The target is the Gag protein of Phytophthora palmivora.

Target sequence: MDRGEFPHLTDSQFVSVRKMVGIFGGDALRSLAAATPAEQVERIEAFGTYERGLIAHVQGLQTPWLR

Starting minibinder sequence: SKTRLEQFIDKLDENESKYTPEIREKAERAKALLRKFAETGDPQDMFEAVSVMNELGIDMEKSGLLPLFKRIARLFLQAIRDIIAKPLFGIPPQ

The predicted pose of the binder on its target:
């Protein structure tokens, strides 16, 4: 995956793309690369919303999820 | 073939004989919220489902059911992954 494939994204947004590709695989990369820049940003923001919610509830040291 | 959501529901249902009333209530809420999230894709429905799962895990641990909770939590997270892949990419990962 090449940084240049996403010239309109910030570096922070590209970090999110790497996470998305790592979680969802190469089909996610192809789908994102084919989307418009505006759609790319929308999907990155949606992923961030899901990710933050999971982190807030699952990665707490006091939760049975991690024990 | 069963979806991960269906596997989650079945795993909870097949263990109902082990549940306190509090665990049963939370298991029903978790199933309902995950089904709703599968229909809506709305992050708020996911947040509520995750919150109930956390409460369920605490109650299951107190009742000696932590190994069961770990199995249902894995299925839950796999179902979440499958559910969000569709609105994000249109095609679920393999």
């Amino acid at each position: 995956m090449d940084r240049g494939e996403f010239p309109h994204l910030t570096d922070s947004q590209f970090v999110s793309v790497r996470k998305m590709v790592g979680i969802f695989g190469g089909d996610a990369l192809r789908s994102l690369a084919a989307a418009t820049p505006a759609e790319q940003v929308e999907r990155i923001e949606a992923f961030g919303t899901y990710e933050r919610g999971l982190i807030a509830h699952v990665q707490g040291l006091q939760t049975p999820w991690l024990r | 073939s069963k979806t991960r959501l269906e596997q989650f529901i079945d795993k909870l249902d097949e263990n109902e004989s082990k549940y306190t009333p509090e665990i049963r209530e939370k298991a029903e809420r978790a199933k309902a919220l995950l089904r709703k999230f599968a229909e809506t894709g709305d992050p708020q429905d996911m947040f509520e489902a995750v919150s109930v799962m956390n409460e369920l895990g605490i109650d299951m641990e107190k009742s000696g059911l932590l190994p069961l909770f770990k199995r249902i939590a894995r299925l839950f997270l796999q179902a979440i992954r499958d559910i969000i892949a569709k609105p994000l990419f249109g095609i679920p990962p393999q």

All structures and mutation effects described here are computed predictions, not measurements.

## Round 1: positions 73 and 77

The Ala73Met + Leu77Asn variant's predicted grip on the target is looser than that of the starting design, our first baseline. Both original helix 4 residues pack against target Trp65. Met73 keeps that contact and adds target His57, while polar Asn77 leaves the tryptophan to hydrogen-bond with His57. Binder Met53 also loses Trp65, so reduced nonpolar cover for this ring may contribute.

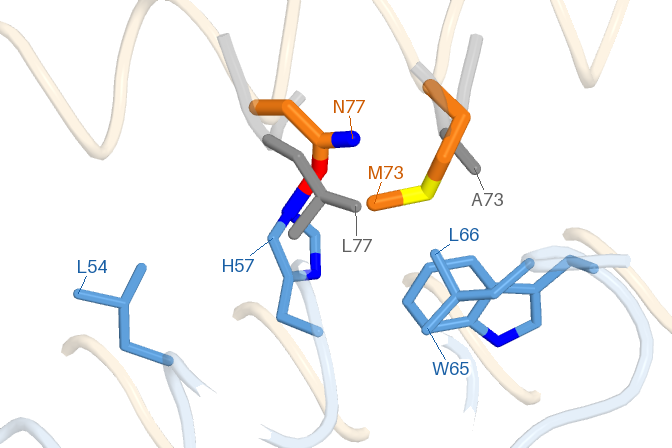
Leu77Asn and Ala73Met near target His57 and Trp65, with old side chains gray, new ones orange and target residues blue. The close-ups each come from a single predicted structure, whose polar contacts are dashed; the description keeps to bonds found in a majority of the models.

## Round 2: positions 54 and 93

Modeled next is Asn54Leu + Pro93Arg, which appears to impair binding. On helix 3, Asn54 only grazes the target, whereas leucine packs against target His57, Gly60 and Leu61. However, the binder shifts, losing contacts with target Pro64, Trp65 and Arg67, which may outweigh the gain. Loop position 93 makes no lasting contact with either side chain.

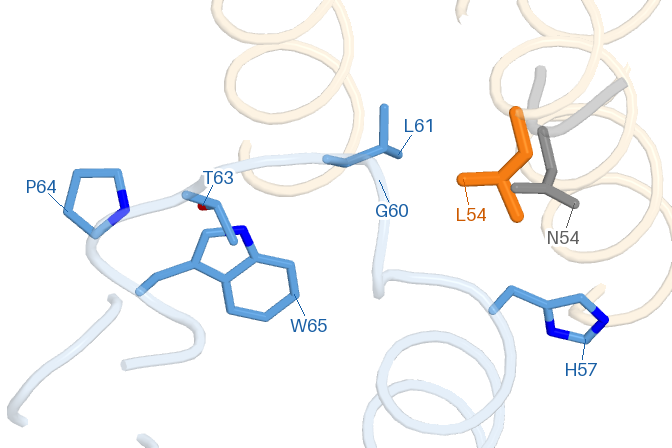
Asn54Leu beside target His57, Gly60 and Leu61.

## Round 3: positions 54 and 84

Consider Asn54Ser + Ile84Leu, which is predicted to hurt binding severely. In the baseline, Ile84 on helix 4 packs against target Phe24 and Tyr50. Leucine moves the branch in that side chain, and serine shortens position 54. The variant has no reliable placement on the target, so contacts cannot show which change matters.

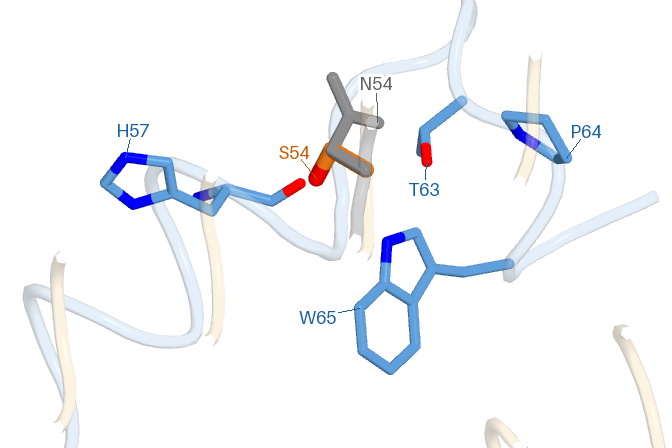
Asn54Ser overlaid on the baseline pose, near target His57 and Trp65.

## Round 4: positions 43 and 46

In this binder, Pro43Ile + Met46Tyr greatly impairs predicted binding. On helix 3, Pro43 lies against target Thr49 and Tyr50, and Met46 against target Tyr50 and Leu54. No dependable complex emerges. Exchanging a compact proline and a flexible methionine for bulkier groups may crowd the target tyrosine.

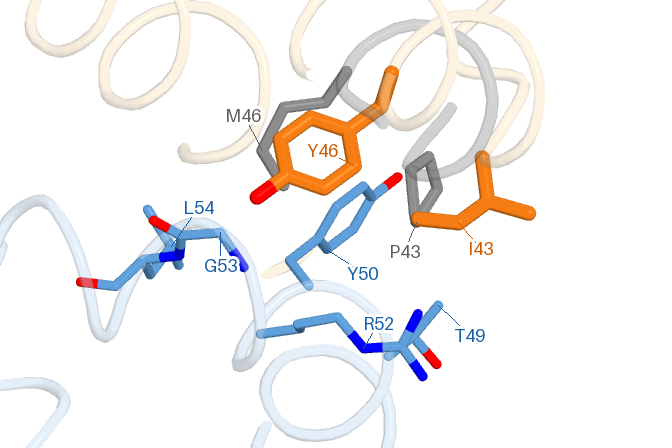
Met46Tyr and Pro43Ile near target Thr49, Tyr50 and Leu54.

## Round 5: positions 58 and 84

Ile58Lys + Ile84Leu probably makes a much worse binder, according to the prediction. Lysine puts a charge on helix 3 where isoleucine merely brushes target Pro64, and leucine again alters the side chain facing target Phe24 and Tyr50. The binding arrangement becomes uncertain. Sharing this result with round 3 casts suspicion on Ile84Leu.

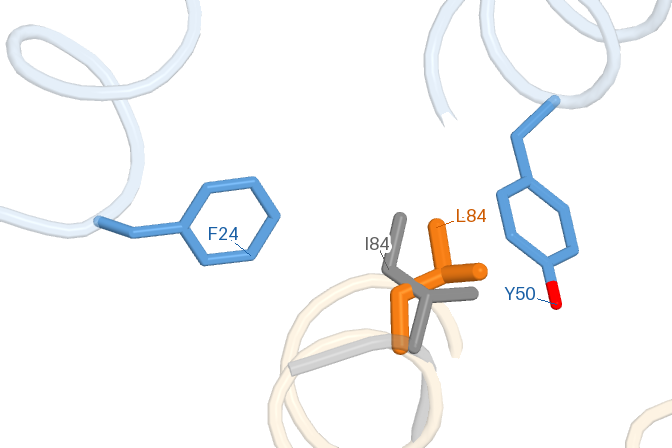
Ile84Leu overlaid on the baseline pose, with target Phe24 and Tyr50.

## Round 6: positions 43 and 84

The Pro43Phe + Ile84Tyr variant's modeled grip is far looser than before. Both original residues touch target Tyr50, and both replacements bring large rings to a surface that is already aromatic. Crowding is plausible, but there is no trustworthy pose to confirm it.

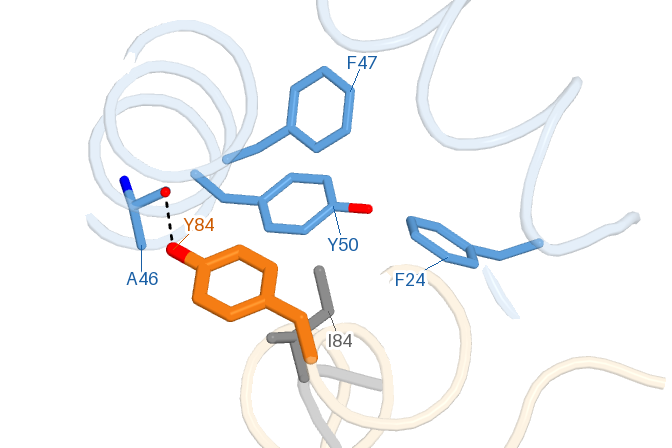
Ile84Tyr near target Phe24, Phe47 and Tyr50.

## Round 7: positions 47 and 81

Here the model contains Phe47Tyr + Arg81Ile, and binding appears impaired. Binder Tyr47, on helix 3, keeps phenylalanine's contact with target Gly53 and adds His57. On helix 4, Ile81 packs against target Ile23 and Phe24, as arginine does. The only recorded loss is binder Phe89's backbone hydrogen bond to target Ser31, so the local packing does not explain the decline.

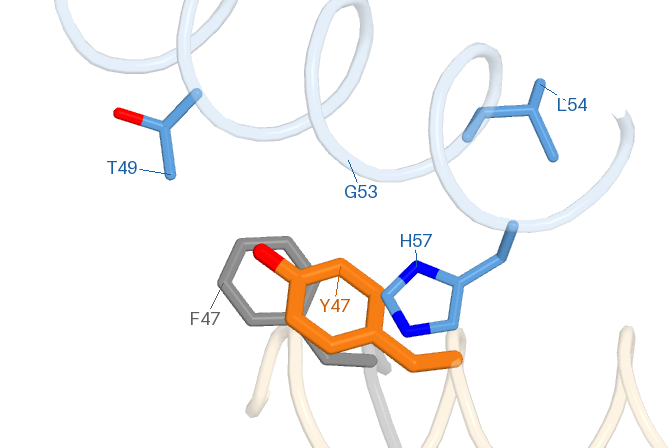
Phe47Tyr beside target Gly53 and His57.

## Round 8: positions 61 and 88

Now take Glu61Ala + Leu88Phe, which hurts predicted binding badly. Alanine removes the helix 3 salt bridge to target Arg67. Leu88, on helix 4, nestles among target Phe24, Arg43, Ala46 and Phe47, where a rigid ring may not fit. With no convincing pose for the variant, either change could be responsible.

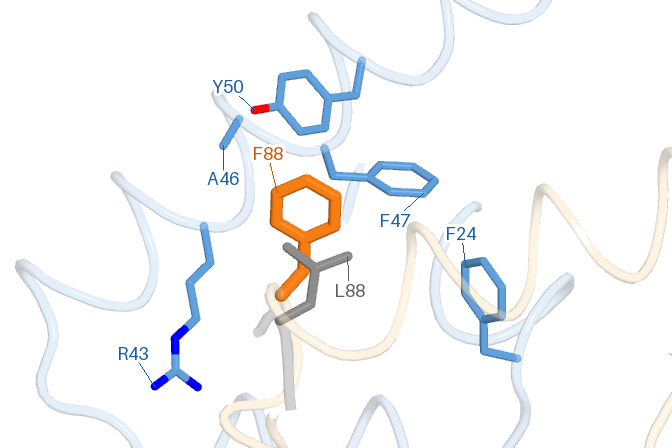
Leu88Phe among target Phe24, Arg43, Ala46 and Phe47.

## Round 9: positions 81 and 85

Introducing Arg81Ile + Ala85Val sharply impairs modeled binding, leaving the complex poorly defined. Both original residues rest on target Phe24 from helix 4. Ile81 keeps its packing in round 7, which suggests that valine is too bulky at position 85, or that two beta-branched residues together strain the helix.

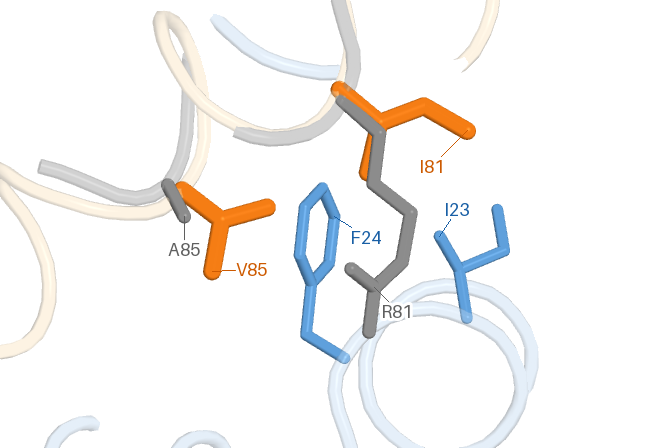
Arg81Ile and Ala85Val overlaid on the baseline pose, with target Ile23 and Phe24.

## Round 10: positions 58 and 87

Ile58Lys + Pro87Val is predicted to make a much better binder, and it becomes the baseline. Lys58 makes no lasting target contact, and Val87, like proline, only skims target Tyr50. Neighboring binder Leu88 trades target Phe24 for Tyr50. These small changes hardly explain the gain. Removing a proline may regularize helix 4, and lysine may suit an exposed site, but the two effects cannot be separated.

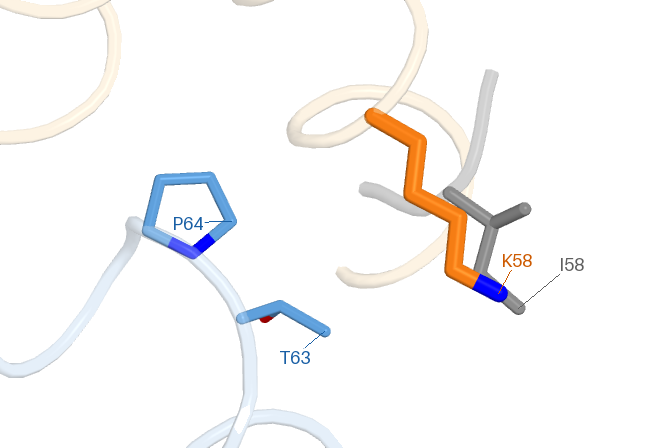
Ile58Lys near target Thr63 and Pro64.

## Round 11: positions 58 and 84

The Lys58Ser + Ile84Leu variant's computed grip is looser than the new baseline's. Ser58 lightly touches target Pro64, Leu84 retains target Phe24 and Tyr50, and binder Leu88 gains target Phe24 and Ala46. Added contacts evidently need not mean a better fit, and they leave this decline unexplained.

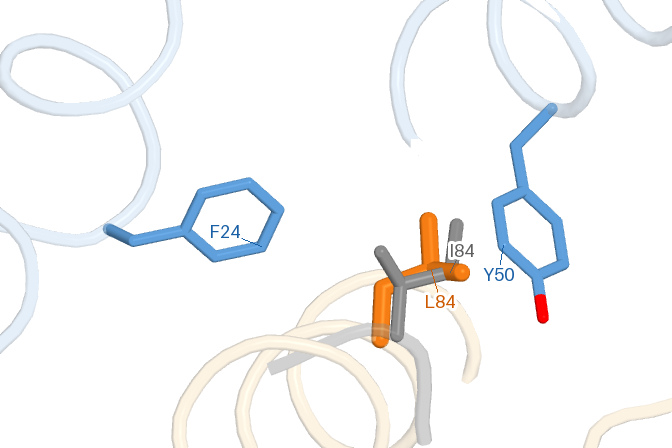
Ile84Leu with target Phe24 and Tyr50.

## Round 12: positions 43 and 73

Modeling Pro43Met + Ala73Phe suggests impaired binding. Met43 keeps proline's contacts with target Thr49 and Tyr50, but Phe73 meets target Val58 instead of Trp65. That tryptophan leaves binder Met53 and Asn54 for binder Arg81 and Ile84. The large ring at position 73 may be displacing the target's terminal loop.

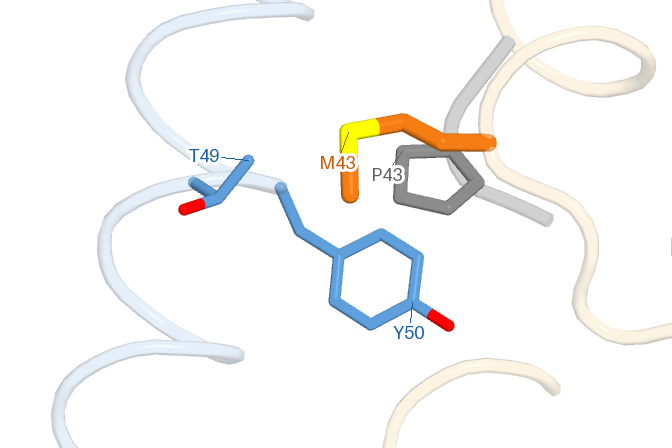
Pro43Met beside target Thr49 and Tyr50.

## Round 13: positions 43 and 54

Next comes Pro43Glu + Asn54Glu, which is expected to hurt binding. In the current baseline, Asn54 hydrogen-bonds to target Trp65 and the backbone of target His57. Glu54 only packs against His57, plausibly because a carboxylate lacks the amide's hydrogen-bond donor. Glu43 keeps target Thr49 and Tyr50, while binder Leu66 and Phe69 lose target Pro64.

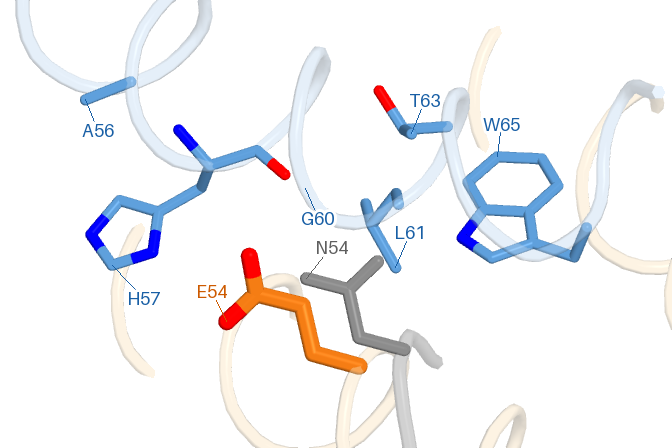
Asn54Glu near target His57 and Trp65.

## Round 14: positions 69 and 84

When introduced together, Phe69Trp + Ile84Leu impairs predicted binding. On helix 4, Phe69 packs against target Pro64 and Trp65, whereas the larger tryptophan contacts target Leu61. Binder Asn54 also loses its hydrogen bond to Trp65, suggesting a disturbed target loop. Leu84 keeps target Phe24 and Tyr50, yet every variant carrying it has lost ground.

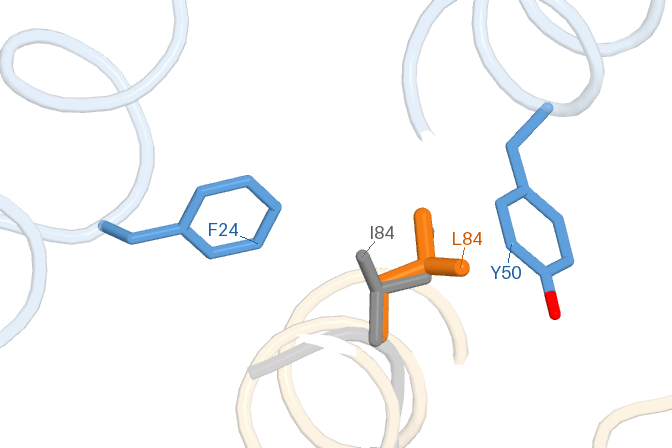
Ile84Leu against target Phe24 and Tyr50.

## Round 15: position 37

Phe37Lys probably gives a much worse binder in the model. Phe37, on helix 2, packs against target Tyr50. Lysine substitutes a hydrogen bond, and binder Phe69 loses target Pro64. This single mutation suggests that a polar link cannot replace the ring's broad nonpolar surface, which may also support the binder's own fold.

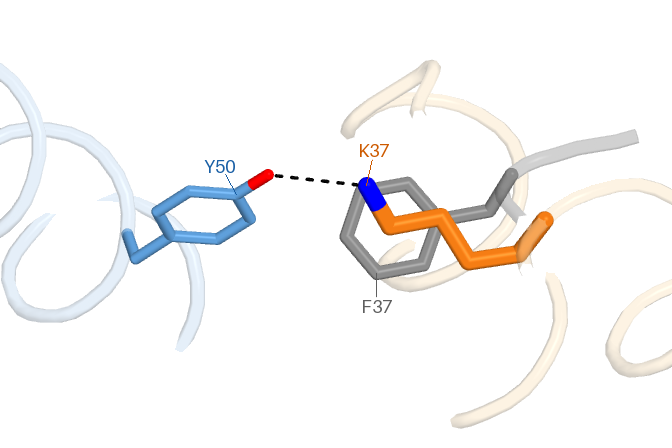
Phe37Lys beside target Tyr50.

## Round 16: position 50

The Val50Leu variant's predicted grip is tighter than before, and it becomes the baseline. On helix 3, valine touches only target His57, while leucine also reaches target Leu54 and Trp65. The longer side chain likely fills spare room, and leucine generally suits helices better. The gain comes despite binder Leu66 losing target Pro64.

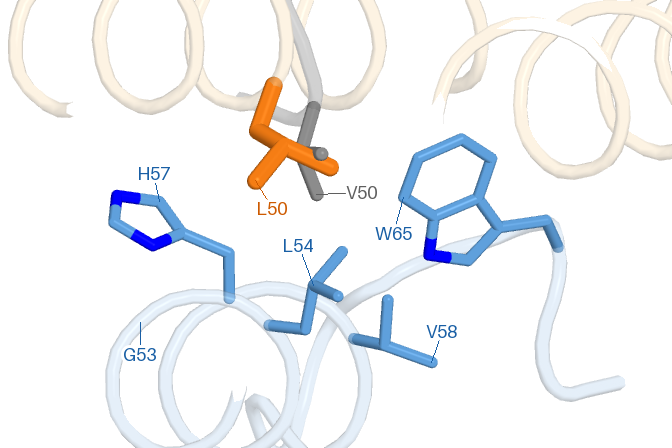
Val50Leu among target Leu54, His57 and Trp65.

## Round 17: positions 47 and 69

Modeled here is Phe47Asp + Phe69Tyr, which appears to leave binding essentially unaffected, so the baseline stays. Asp47 keeps target His57 but gives up Gly53, which binder Met46 picks up. Tyr69 moves from target Pro64 and Trp65 to Leu61. Both positions seem tolerant, although opposing effects could be canceling.

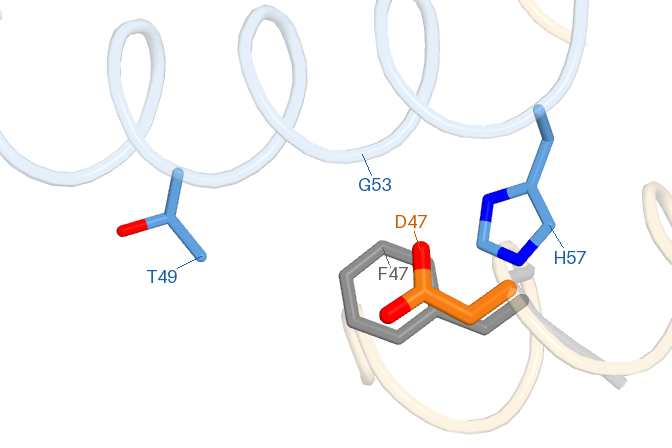
Phe47Asp near target Gly53 and His57.

## Round 18: positions 89 and 91

Turn to Phe89Ile + Ile91Leu, which hurts modeled binding greatly. Phe89, at the end of helix 4, spans target Met20, Phe24, Ala28, Ser31 and Leu32. Isoleucine retains the backbone hydrogen bond to Ser31 but packs only against Phe24 and Ala28, probably leaving a pocket underfilled. In the following loop, Leu91 loses isoleucine's contacts with target Asp27 and Ala28.

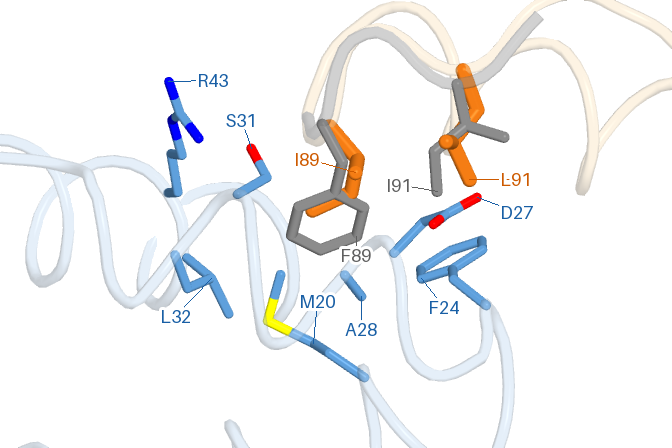
Phe89Ile and Ile91Leu near target Met20, Phe24, Asp27, Ala28 and Leu32.

## Round 19: positions 61 and 73

In this binder, Glu61Tyr + Ala73Val improves predicted binding, and both mutations are kept. Tyr61 exchanges the salt bridge to target Arg67 for packing against target Trp65. Val73 moves from Trp65 to target Leu61, and binder Asn54 gains packing on target Gly60 and Leu61, plus a hydrogen bond to the latter's backbone. Binder Leu50 and Phe69 release Trp65. The new nonpolar pairings plausibly outweigh the losses, though neither mutation can be credited alone.

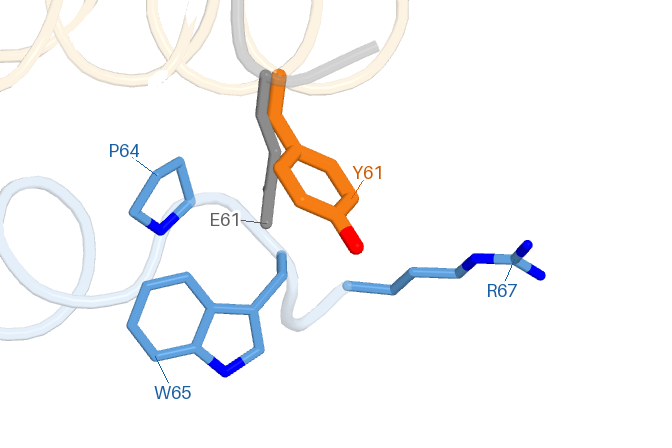
Glu61Tyr near target Pro64, Trp65 and Arg67.

## What the target wants

The best design carries Val50Leu + Ile58Lys + Glu61Tyr + Ala73Val + Pro87Val. It is predicted to bind far better than the starting design, with a confidently modeled interface.

Final sequence: SKTRLEQFIDKLDENESKYTPEIREKAERAKALLRKFAETGDPQDMFEALSVMNELGKDMYKSGLLPLFKRIVRLFLQAIRDIIAKVLFGIPPQ

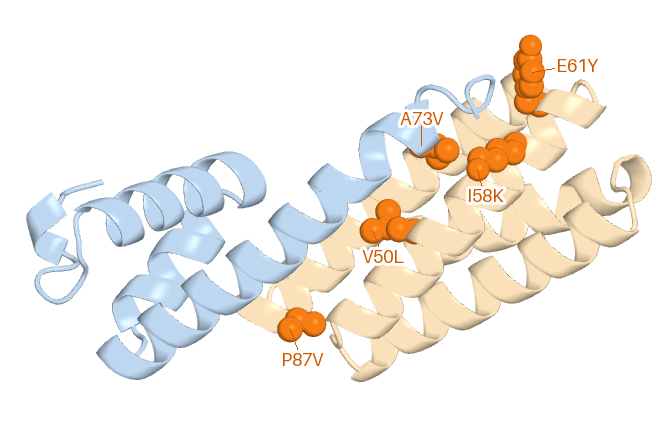
The final complex, with the target pale blue, the binder pale orange and side chains that differ from the start as orange spheres.

The predictions favor closely fitted nonpolar side chains in three regions. Around target Tyr50, they favor an aromatic ring at binder position 37, supported by compact Pro43 and flexible Met46. Around target Phe24, they favor keeping binder Arg81, branched Ile84, small Ala85 and Leu88, with Phe89 reaching toward target Met20 and Leu32 and Ile91 covering target Ala28.

From target Leu54 to Trp65, they favor leucine at binder position 50, a hydrogen-bonding amide at 54, and tyrosine at 61 paired with valine at 73. The salt bridge to target Arg67 is dispensable in that combination. Away from the main contacts, lysine at binder position 58 and valine at 87 are favored together.

The changes to avoid, on these predictions, are lysine at binder position 37, added bulk around 43, 46 and 84 to 88 where side chains already pack closely, long or aromatic residues at 73, a smaller residue at 89, and replacement of Asn54 or Ile84. Except at position 37, these cautions rest on paired mutations, so the share of each position remains uncertain.